# Designing a minibinder against 2-amino-4-deoxychorismate dehydrogenase

The target is bacterial 2-amino-4-deoxychorismate dehydrogenase.

Target sequence: MKVLGIAGSPREKSNSLYYLNCALEEIEKAGIATEVIALRDKKIEPCSACYDCREARLCTINDDFGEIFDKMLKAEGIVLSTPVYVSSITVPLMSVLQRSAFVAHWGGKMLMGKVGAPITVAQRAGQNMALSQMLMWYFFNGMTVPGSIYWNVCIAGTRGARDPEKDEIGIQTLKAFGKNMSAVMKKIFV

Starting binder sequence: MSPERVESAIEVMARLAREGRSKSADRVQGVLVNHARREGDEALLRRILEIAARAEEEYRRSQ

Predicted starting complex, target first:
Amino acid sequence: MKVLGIAGSPREKSNSLYYLNCALEEIEKAGIATEVIALRDKKIEPCSACYDCREARLCTINDDFGEIFDKMLKAEGIVLSTPVYVSSITVPLMSVLQRSAFVAHWGGKMLMGKVGAPITVAQRAGQNMALSQMLMWYFFNGMTVPGSIYWNVCIAGTRGARDPEKDEIGIQTLKAFGKNMSAVMKKIFV
Amino acid sequence: MSPERVESAIEVMARLAREGRSKSADRVQGVLVNHARREGDEALLRRILEIAARAEEEYRRSQ
């Protein structure tokens, strides 16, 4: 079993990556392998609405999306983590979600039955709106979403703002989420 | 990309080329070529290019 974590932040050392690792560390403690893709390093164009994937069952935009989608297919779990920009997820992450949803849909439910949940972080607000966007992606793809003790909503800022290490509720939530996701995956796949 | 998905995409590329839908066929070909090059699979790369050329020739003959 393997879990793919996708970090949507444009920054090298991001709060969203910190929180993603809180969950993935608990998943690894449970004996499940993890991998992280940081989208900051990737070229990911927006969907062009060409609908090539309807026949080809792959996205024909020749950038880094194809490699990411191949890793999504190989993983039993997919965890998304993103900062909140103006109540939304980052543009690269939205591009991954839209293109993967189209390819998976036309490819015969290619993401069906996978497990995962989203993580959001912001200094003040917008986390639940961004979380809801990502939850719809999980639902549309026929995935199972394990819960936690709260929403996977985290409070942190950058450049001397609130440190993620001081977000006790956020950290507890993501560790509990990681433990619960691991338990669910072991019941579904093993 | 799984071998099964590669073969399916080659079939689609060839069909699009035979139908004269050259822009769509070229886009599928580009992804297949990129995959073969990333894998270092020269035999696959050669096969993709040969199939594309043959399908384009078939279209040209049908005109």
């Amino acid at each position: 079993m393997k879990v793919l974590g996708i970090a949507g932040s444009p920054r090298e050392k991001s709060n969203s990556l910190y929180y993603l690792n809180c969950a993935l560390e608990e998943i690894e403690k449970a004996g499940i392998a993890t991998e992280v893709i940081a989208l900051r390093d990737k070229k990911i164009e927006p969907c062009s609405a060409c609908y090539d994937c309807r026949e080809a069952r792959l996205c024909t935009i020749n950038d880094d999306f194809g490699e990411i989608f191949d890793k999504m297919l190989k993983a039993e779990g997919i965890v998304l983590s993103t900062p909140v920009y103006v109540s939304s997820i980052t543009v690269p992450l939205m591009s991954v979600l839209q293109r993967s949803a189209f390819v998976a849909h036309w490819g015969g439910k290619m993401l069906m039955g996978k497990v995962g949940a989203p993580i959001t972080v912001a200094q003040r607000a917008g986390q639940n709106m961004a979380l809801s966007q990502m939850l719809m992606w999980y639902f549309f793809n026929g995935m199972t979403v394990p819960g936690s003790i709260y929403w996977n909503v985290c409070i942190a800022g950058t450049r001397g703002a609130r440190d993620p290490e001081k977000d006790e509720i956020g950290i507890q939530t993501l560790k509990a989420f990681g433990k619960n996701m691991s338990a669910v995956m072991k019941k579904i796949f093993v | 990309m799984s071998p099964e998905r590669v073969e399916s995409a080659i079939e689609v590329m060839a069909r699009l080329a035979r139908e004269g839908r050259s822009k769509s066929a070229d886009r599928v070909q580009g992804v297949l070529v990129n995959h073969a090059r990333r894998e270092g699979d020269e035999a696959l790369l050669r096969r993709i290019l040969e199939i594309a050329a043959r399908a384009e020739e078939e279209y040209r003959r049908s005109q």

All structures and binding changes described here are computational predictions, not experimental observations.

## 1. Arg5Ser

Problem: The starting binder is the first incumbent, or best design so far. How does Arg5Ser, in its helix 1, compare?

Solution: Predicted affinity is far lower. Arg5 forms a salt bridge with the target's Asp70, hydrogen-bonds to its Arg57 backbone, and rests against its Phe69, Leu73 and Met110. Serine yields no reliable binding arrangement, probably because it lacks both the reach and the charge for these contacts.

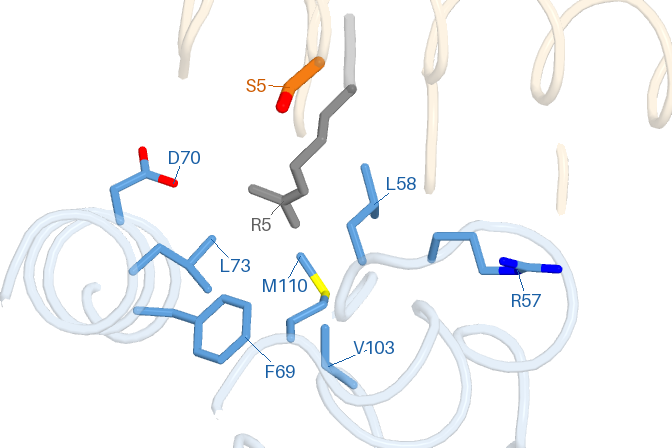
Arg5Ser, with the old side chain gray, the new one orange, and target residues including Arg57, Asp70 and Met110 blue. In every panel, a dashed line is a polar contact in that particular model; the discussion ignores those that don't recur across predictions.

## 2. Val12Leu

Problem: What follows when Val12Leu enlarges a hydrophobic side chain in helix 1?

Solution: The variant underperforms the incumbent in silico. Val12 sits against target Glu55 and Ala56, whereas the leucine version cannot be placed with confidence. The space may be too tight for an extra carbon.

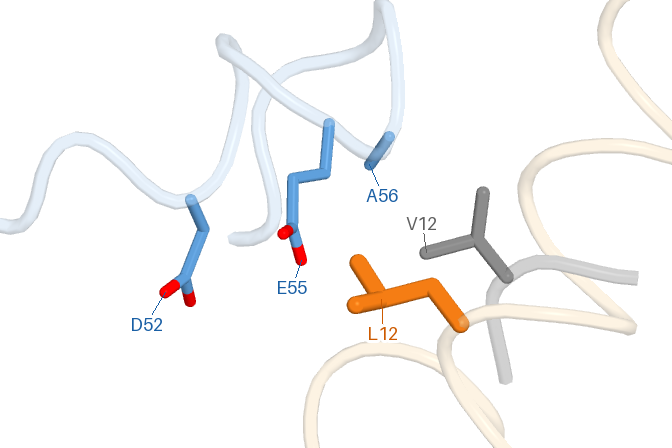
Val12Leu beside target Asp52, Glu55 and Ala56.

## 3. Asn34Asp

Problem: Asn34Asp adds a negative charge to helix 2. Does it matter?

Solution: Predicted affinity is about the same, so the incumbent stays. Both residues touch and hydrogen-bond to target Asn62, suggesting that the similarly shaped aspartate can fill the same role.

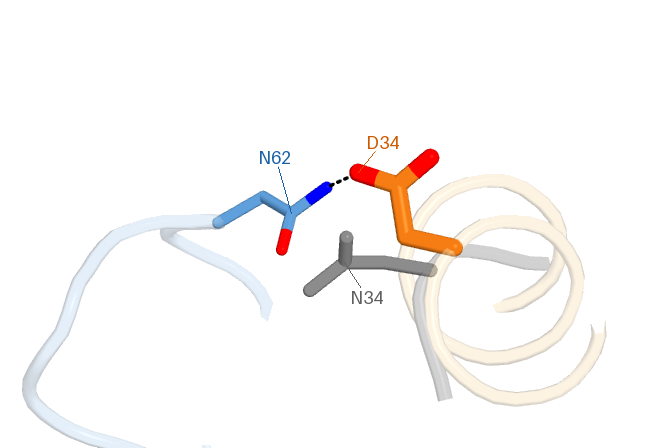
Asn34Asp beside target Asn62.

## 4. Arg38Lys

Problem: How does Arg38Lys, exchanging basic residues in helix 2, fare?

Solution: It is roughly level by the score and is not adopted. Lysine retains the positive charge and the salt bridge to target Glu67.

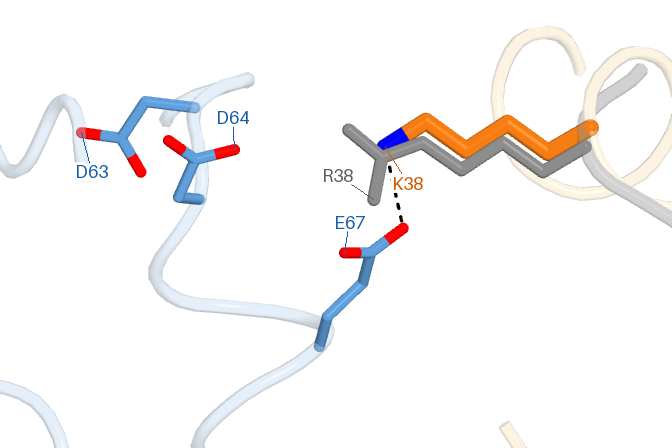
Arg38Lys near target Asp63, Asp64 and Glu67.

## 5. Arg15Ala

Problem: What happens when Arg15Ala trims a helix 1 side chain to a methyl group?

Solution: Predicted affinity hardly moves, and the incumbent stands. The salt bridge to target Glu55 disappears, with no lasting contact in its place. Binder Arg21 also pairs with Glu55, which may make this bridge dispensable.

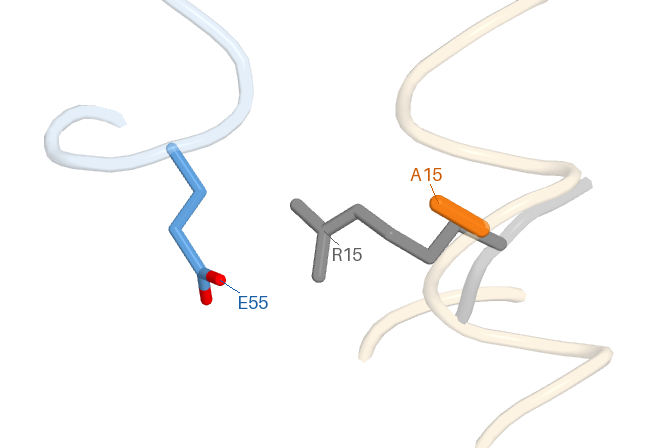
Arg15Ala with target Glu55.

## 6. Arg5Leu

Problem: Arg5Leu puts a hydrophobic residue early in helix 1. What is the result?

Solution: The variant is inferior by the score, and its placement on the target is uncertain. Leucine could in principle suit the target's Phe69, Leu73 and Met110, but cannot reproduce arginine's bonds to target Asp70 and Arg57. Together with the serine result, this suggests that a long chain with a charged tip matters here.

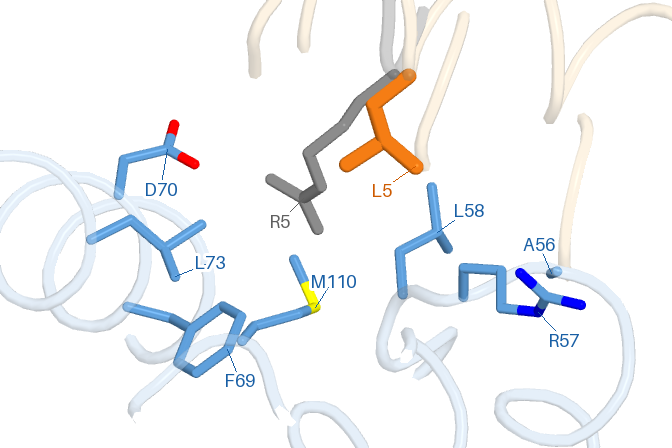
Arg5Leu among target residues including Arg57, Phe69, Asp70, Leu73 and Met110.

## 7. Leu16Trp

Problem: What does Leu16Trp do by bringing a large aromatic group into helix 1?

Solution: It outperforms the starting binder in silico and becomes the incumbent. Leucine only grazes target Glu55, while tryptophan lies against target Asp52 and Glu55 and hydrogen-bonds to the latter. Its broad ring and NH donor plausibly explain the gain. Elsewhere, packing against target Asn62 passes from binder Asn34 to Val31.

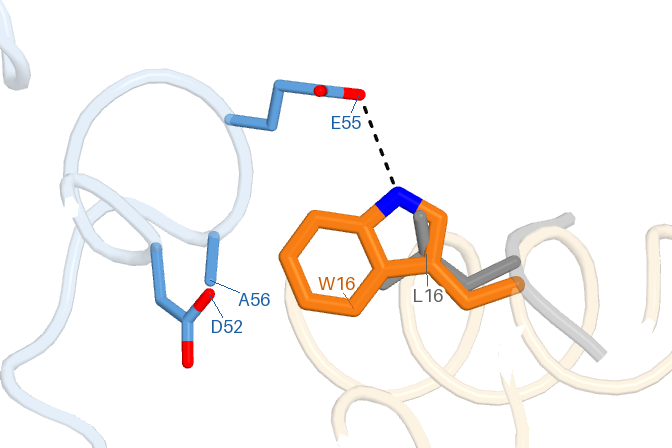
Leu16Trp beside target Asp52, Glu55 and Ala56.

## 8. Ala9Val

Problem: With Trp16 in place, how does Ala9Val in helix 1 compare?

Solution: Predicted affinity is lower. Alanine lightly brushes target Ala56 and Leu58. Valine makes fuller contact with Leu58, but binder Arg38 loses its salt bridge to target Glu67. The added bulk may shift the binder, and valine also suits helices less well than alanine.

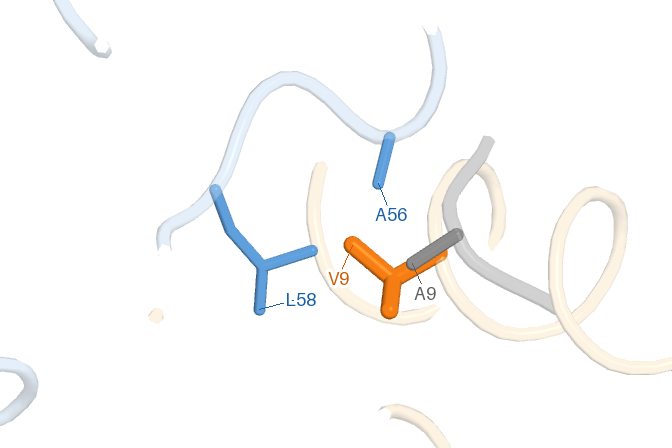
Ala9Val near target Ala56 and Leu58.

## 9. Val28Trp

Problem: What does Val28Trp do by bringing a large aromatic group into helix 2?

Solution: It underperforms by a wide margin in silico. Valine scarcely reaches target Ala56 and Thr60, yet tryptophan leaves no trustworthy model of the complex. Any spare room is probably too small for its rigid rings.

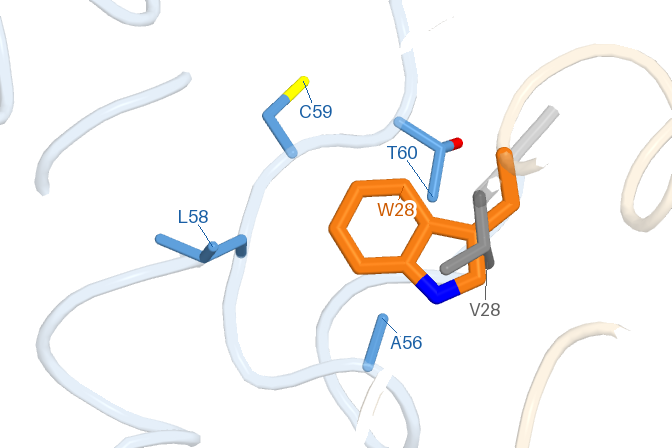
Val28Trp with target Ala56, Leu58, Cys59 and Thr60.

## 10. Arg38Val

Problem: Arg38Val removes a positive charge from helix 2. How does predicted affinity respond?

Solution: It is essentially unchanged, and the mutation is not kept. In the incumbent, Arg38 forms salt bridges with target Asp64 and Glu67 and leans on the latter. Valine makes no persistent contact, and binder Asn34 loses its hydrogen bond to target Asn62. These interactions apparently contribute little overall.

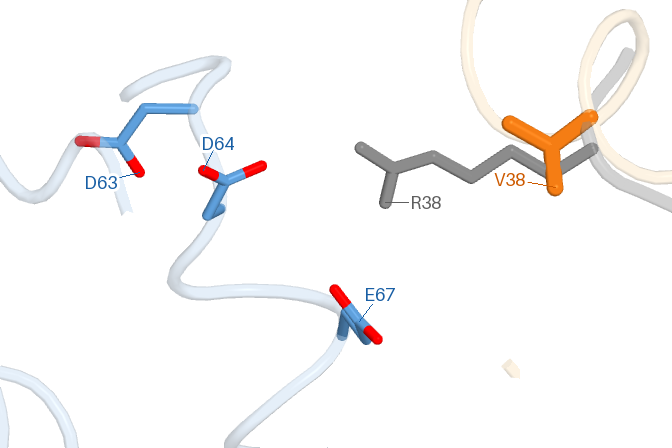
Arg38Val near target Asp63, Asp64 and Glu67.

## 11. Arg38Met

Problem: What about Arg38Met, which puts a flexible, uncharged chain at the same position?

Solution: The variant roughly ties by the score, so arginine remains. The bridges to target Asp64 and Glu67 vanish again, as does the bond from binder Asn34 to target Asn62, and methionine finds no regular partner. Surface salt bridges compete with water, which may explain the tolerance.

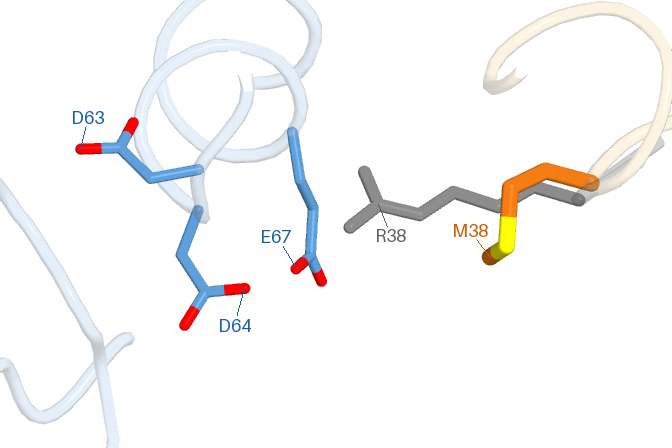
Arg38Met alongside target Asp63, Asp64 and Glu67.

## 12. Val31Ser

Problem: Val31Ser makes a helix 2 position polar. How does the variant fare?

Solution: By the score, it is inferior to the incumbent. Valine nestles against target Leu58, Thr60 and Asn62. Serine keeps only the Leu58 packing, while hydrogen-bonding to the target's Asn62 and Cys59 backbone. Binder Asn34 also loses its bond to Asn62, and binder Arg38 its bridge to target Glu67. The new hydrogen bonds seem not to repay the lost nonpolar contact.

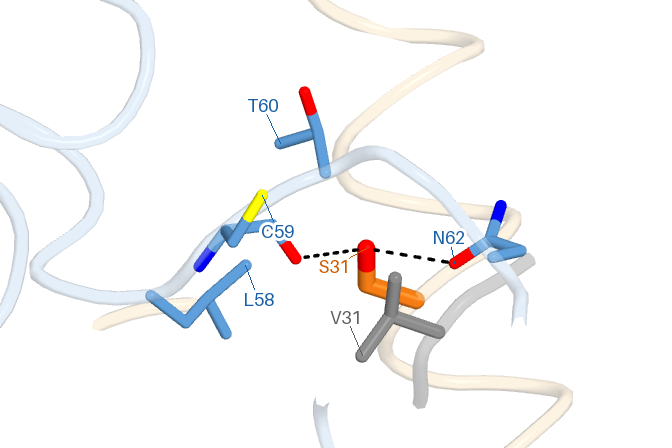
Val31Ser with target Leu58, Cys59, Thr60 and Asn62.

## 13. Arg15Gln

Problem: What is the effect of Arg15Gln, which places a neutral amide in helix 1?

Solution: The variant performs much like the incumbent in silico and is set aside. Glutamine gives up the salt bridge to target Glu55 and gains no stable contact. As with alanine, the bridge appears optional.

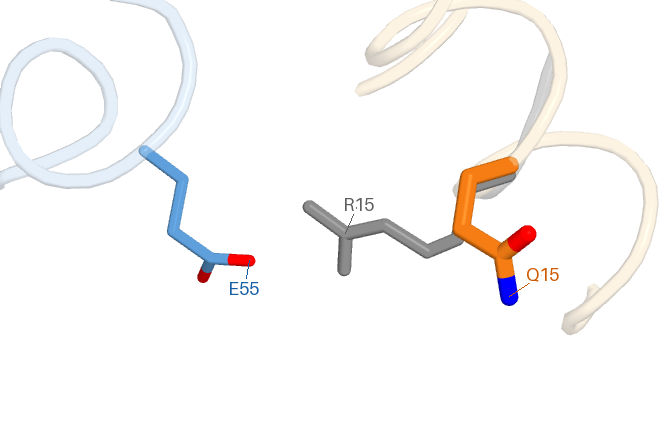
Arg15Gln beside target Glu55.

## 14. Val28Leu

Problem: Val28Leu lengthens a helix 2 side chain by one carbon. What follows?

Solution: Predicted affinity is higher, and Leu28 joins Trp16 in the incumbent. Where valine only skims the surface, leucine settles against target Ala56, Leu58 and Thr60. Binder Ser24 also gains a hydrogen bond to target Asp52. Leucine seems to fill a space that valine underfills and tryptophan overcrowds.

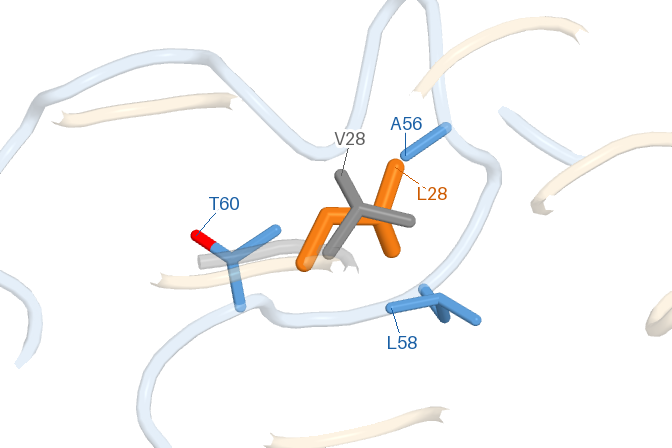
Val28Leu with target Ala56, Leu58 and Thr60.

## 15. Ser24Asn

Problem: Does Ser24Asn, swapping a hydroxyl for an amide in helix 2, make a difference?

Solution: The designs are comparable by the score, so serine stays. Either residue hydrogen-bonds to target Asp52, suggesting that both small donors serve.

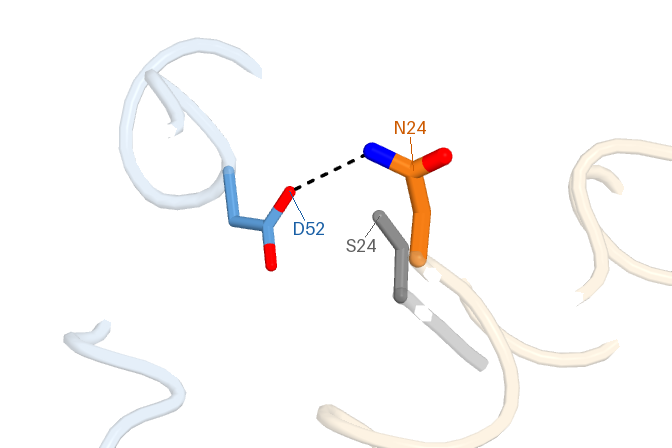
Ser24Asn beside target Asp52.

## 16. Asn34Arg

Problem: Asn34Arg adds a positive charge to helix 2. Does it matter?

Solution: The variant is superior by the score and takes over as incumbent. Asparagine offers only a hydrogen bond to target Asn62. Arginine instead lies along target Asn62 and Asp63 and forms salt bridges with Asp64 and Glu67. Since aspartate made little difference earlier, the gain likely reflects longer reach and a charge that complements this acidic patch.

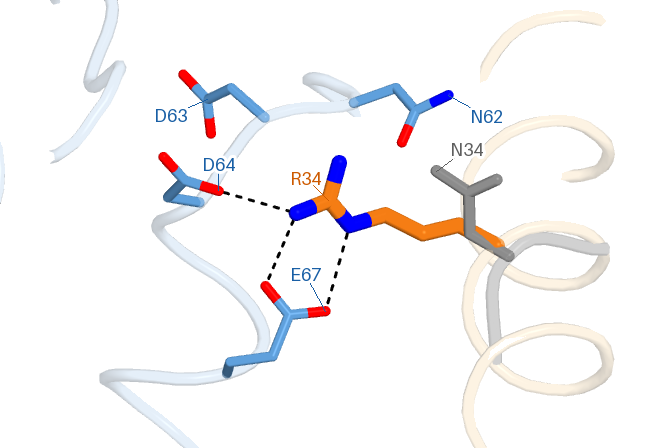
Asn34Arg with target Asn62, Asp63, Asp64 and Glu67.

## 17. Arg21Lys

Problem: How does Arg21Lys, in the loop between helices 1 and 2, compare?

Solution: Predicted affinity is about equal, and the incumbent is retained. Arginine forms a salt bridge with target Glu55, while lysine holds no consistent contact despite its charge. This bridge, too, seems to add little.

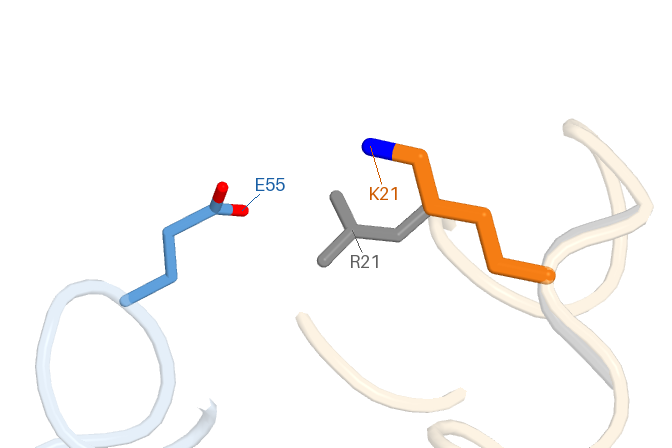
Arg21Lys near target Glu55.

## What this target wants from a binder

The best design carries Leu16Trp, Val28Leu and Asn34Arg. Its predicted affinity is far higher than the starting binder's, and its interface is modelled with confidence.

Final binder sequence: MSPERVESAIEVMARWAREGRSKSADRLQGVLVRHARREGDEALLRRILEIAARAEEEYRRSQ

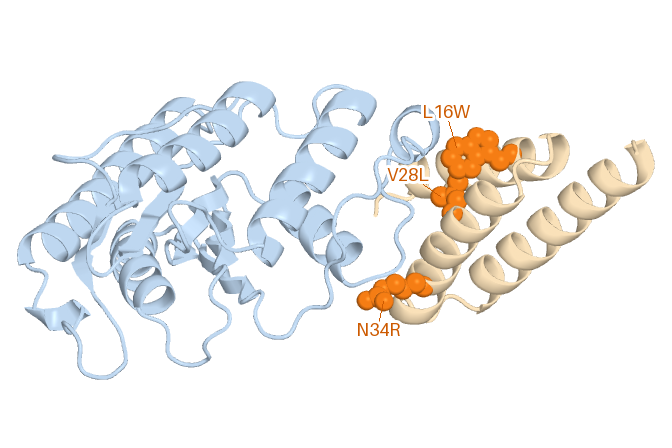
The final complex, with the target pale blue, the binder pale orange, and side chains that differ from the start as orange spheres.

On helix 1, the predictions favor arginine at position 5, reaching the target's Asp70, Met110 and Arg57 backbone, and tryptophan at 16, covering its Asp52, Glu55 and Ala56. On helix 2, they favor moderately sized hydrophobic residues, Leu28 and Val31, against target Leu58 and Thr60, and arginine at 34 facing the acidic Asp64 and Glu67.

Binder positions 15, 21 and 38 each tolerate losing their salt bridges, although these losses are tested only one at a time. Position 24 accepts serine or asparagine as a partner for target Asp52.

The predictions argue against shorter, uncharged replacements for binder Arg5, extra bulk at Ala9 or Val12, tryptophan at 28, and serine at 31. Overall, they favor side chains sized to their sites over simply adding bulk or hydrogen bonds.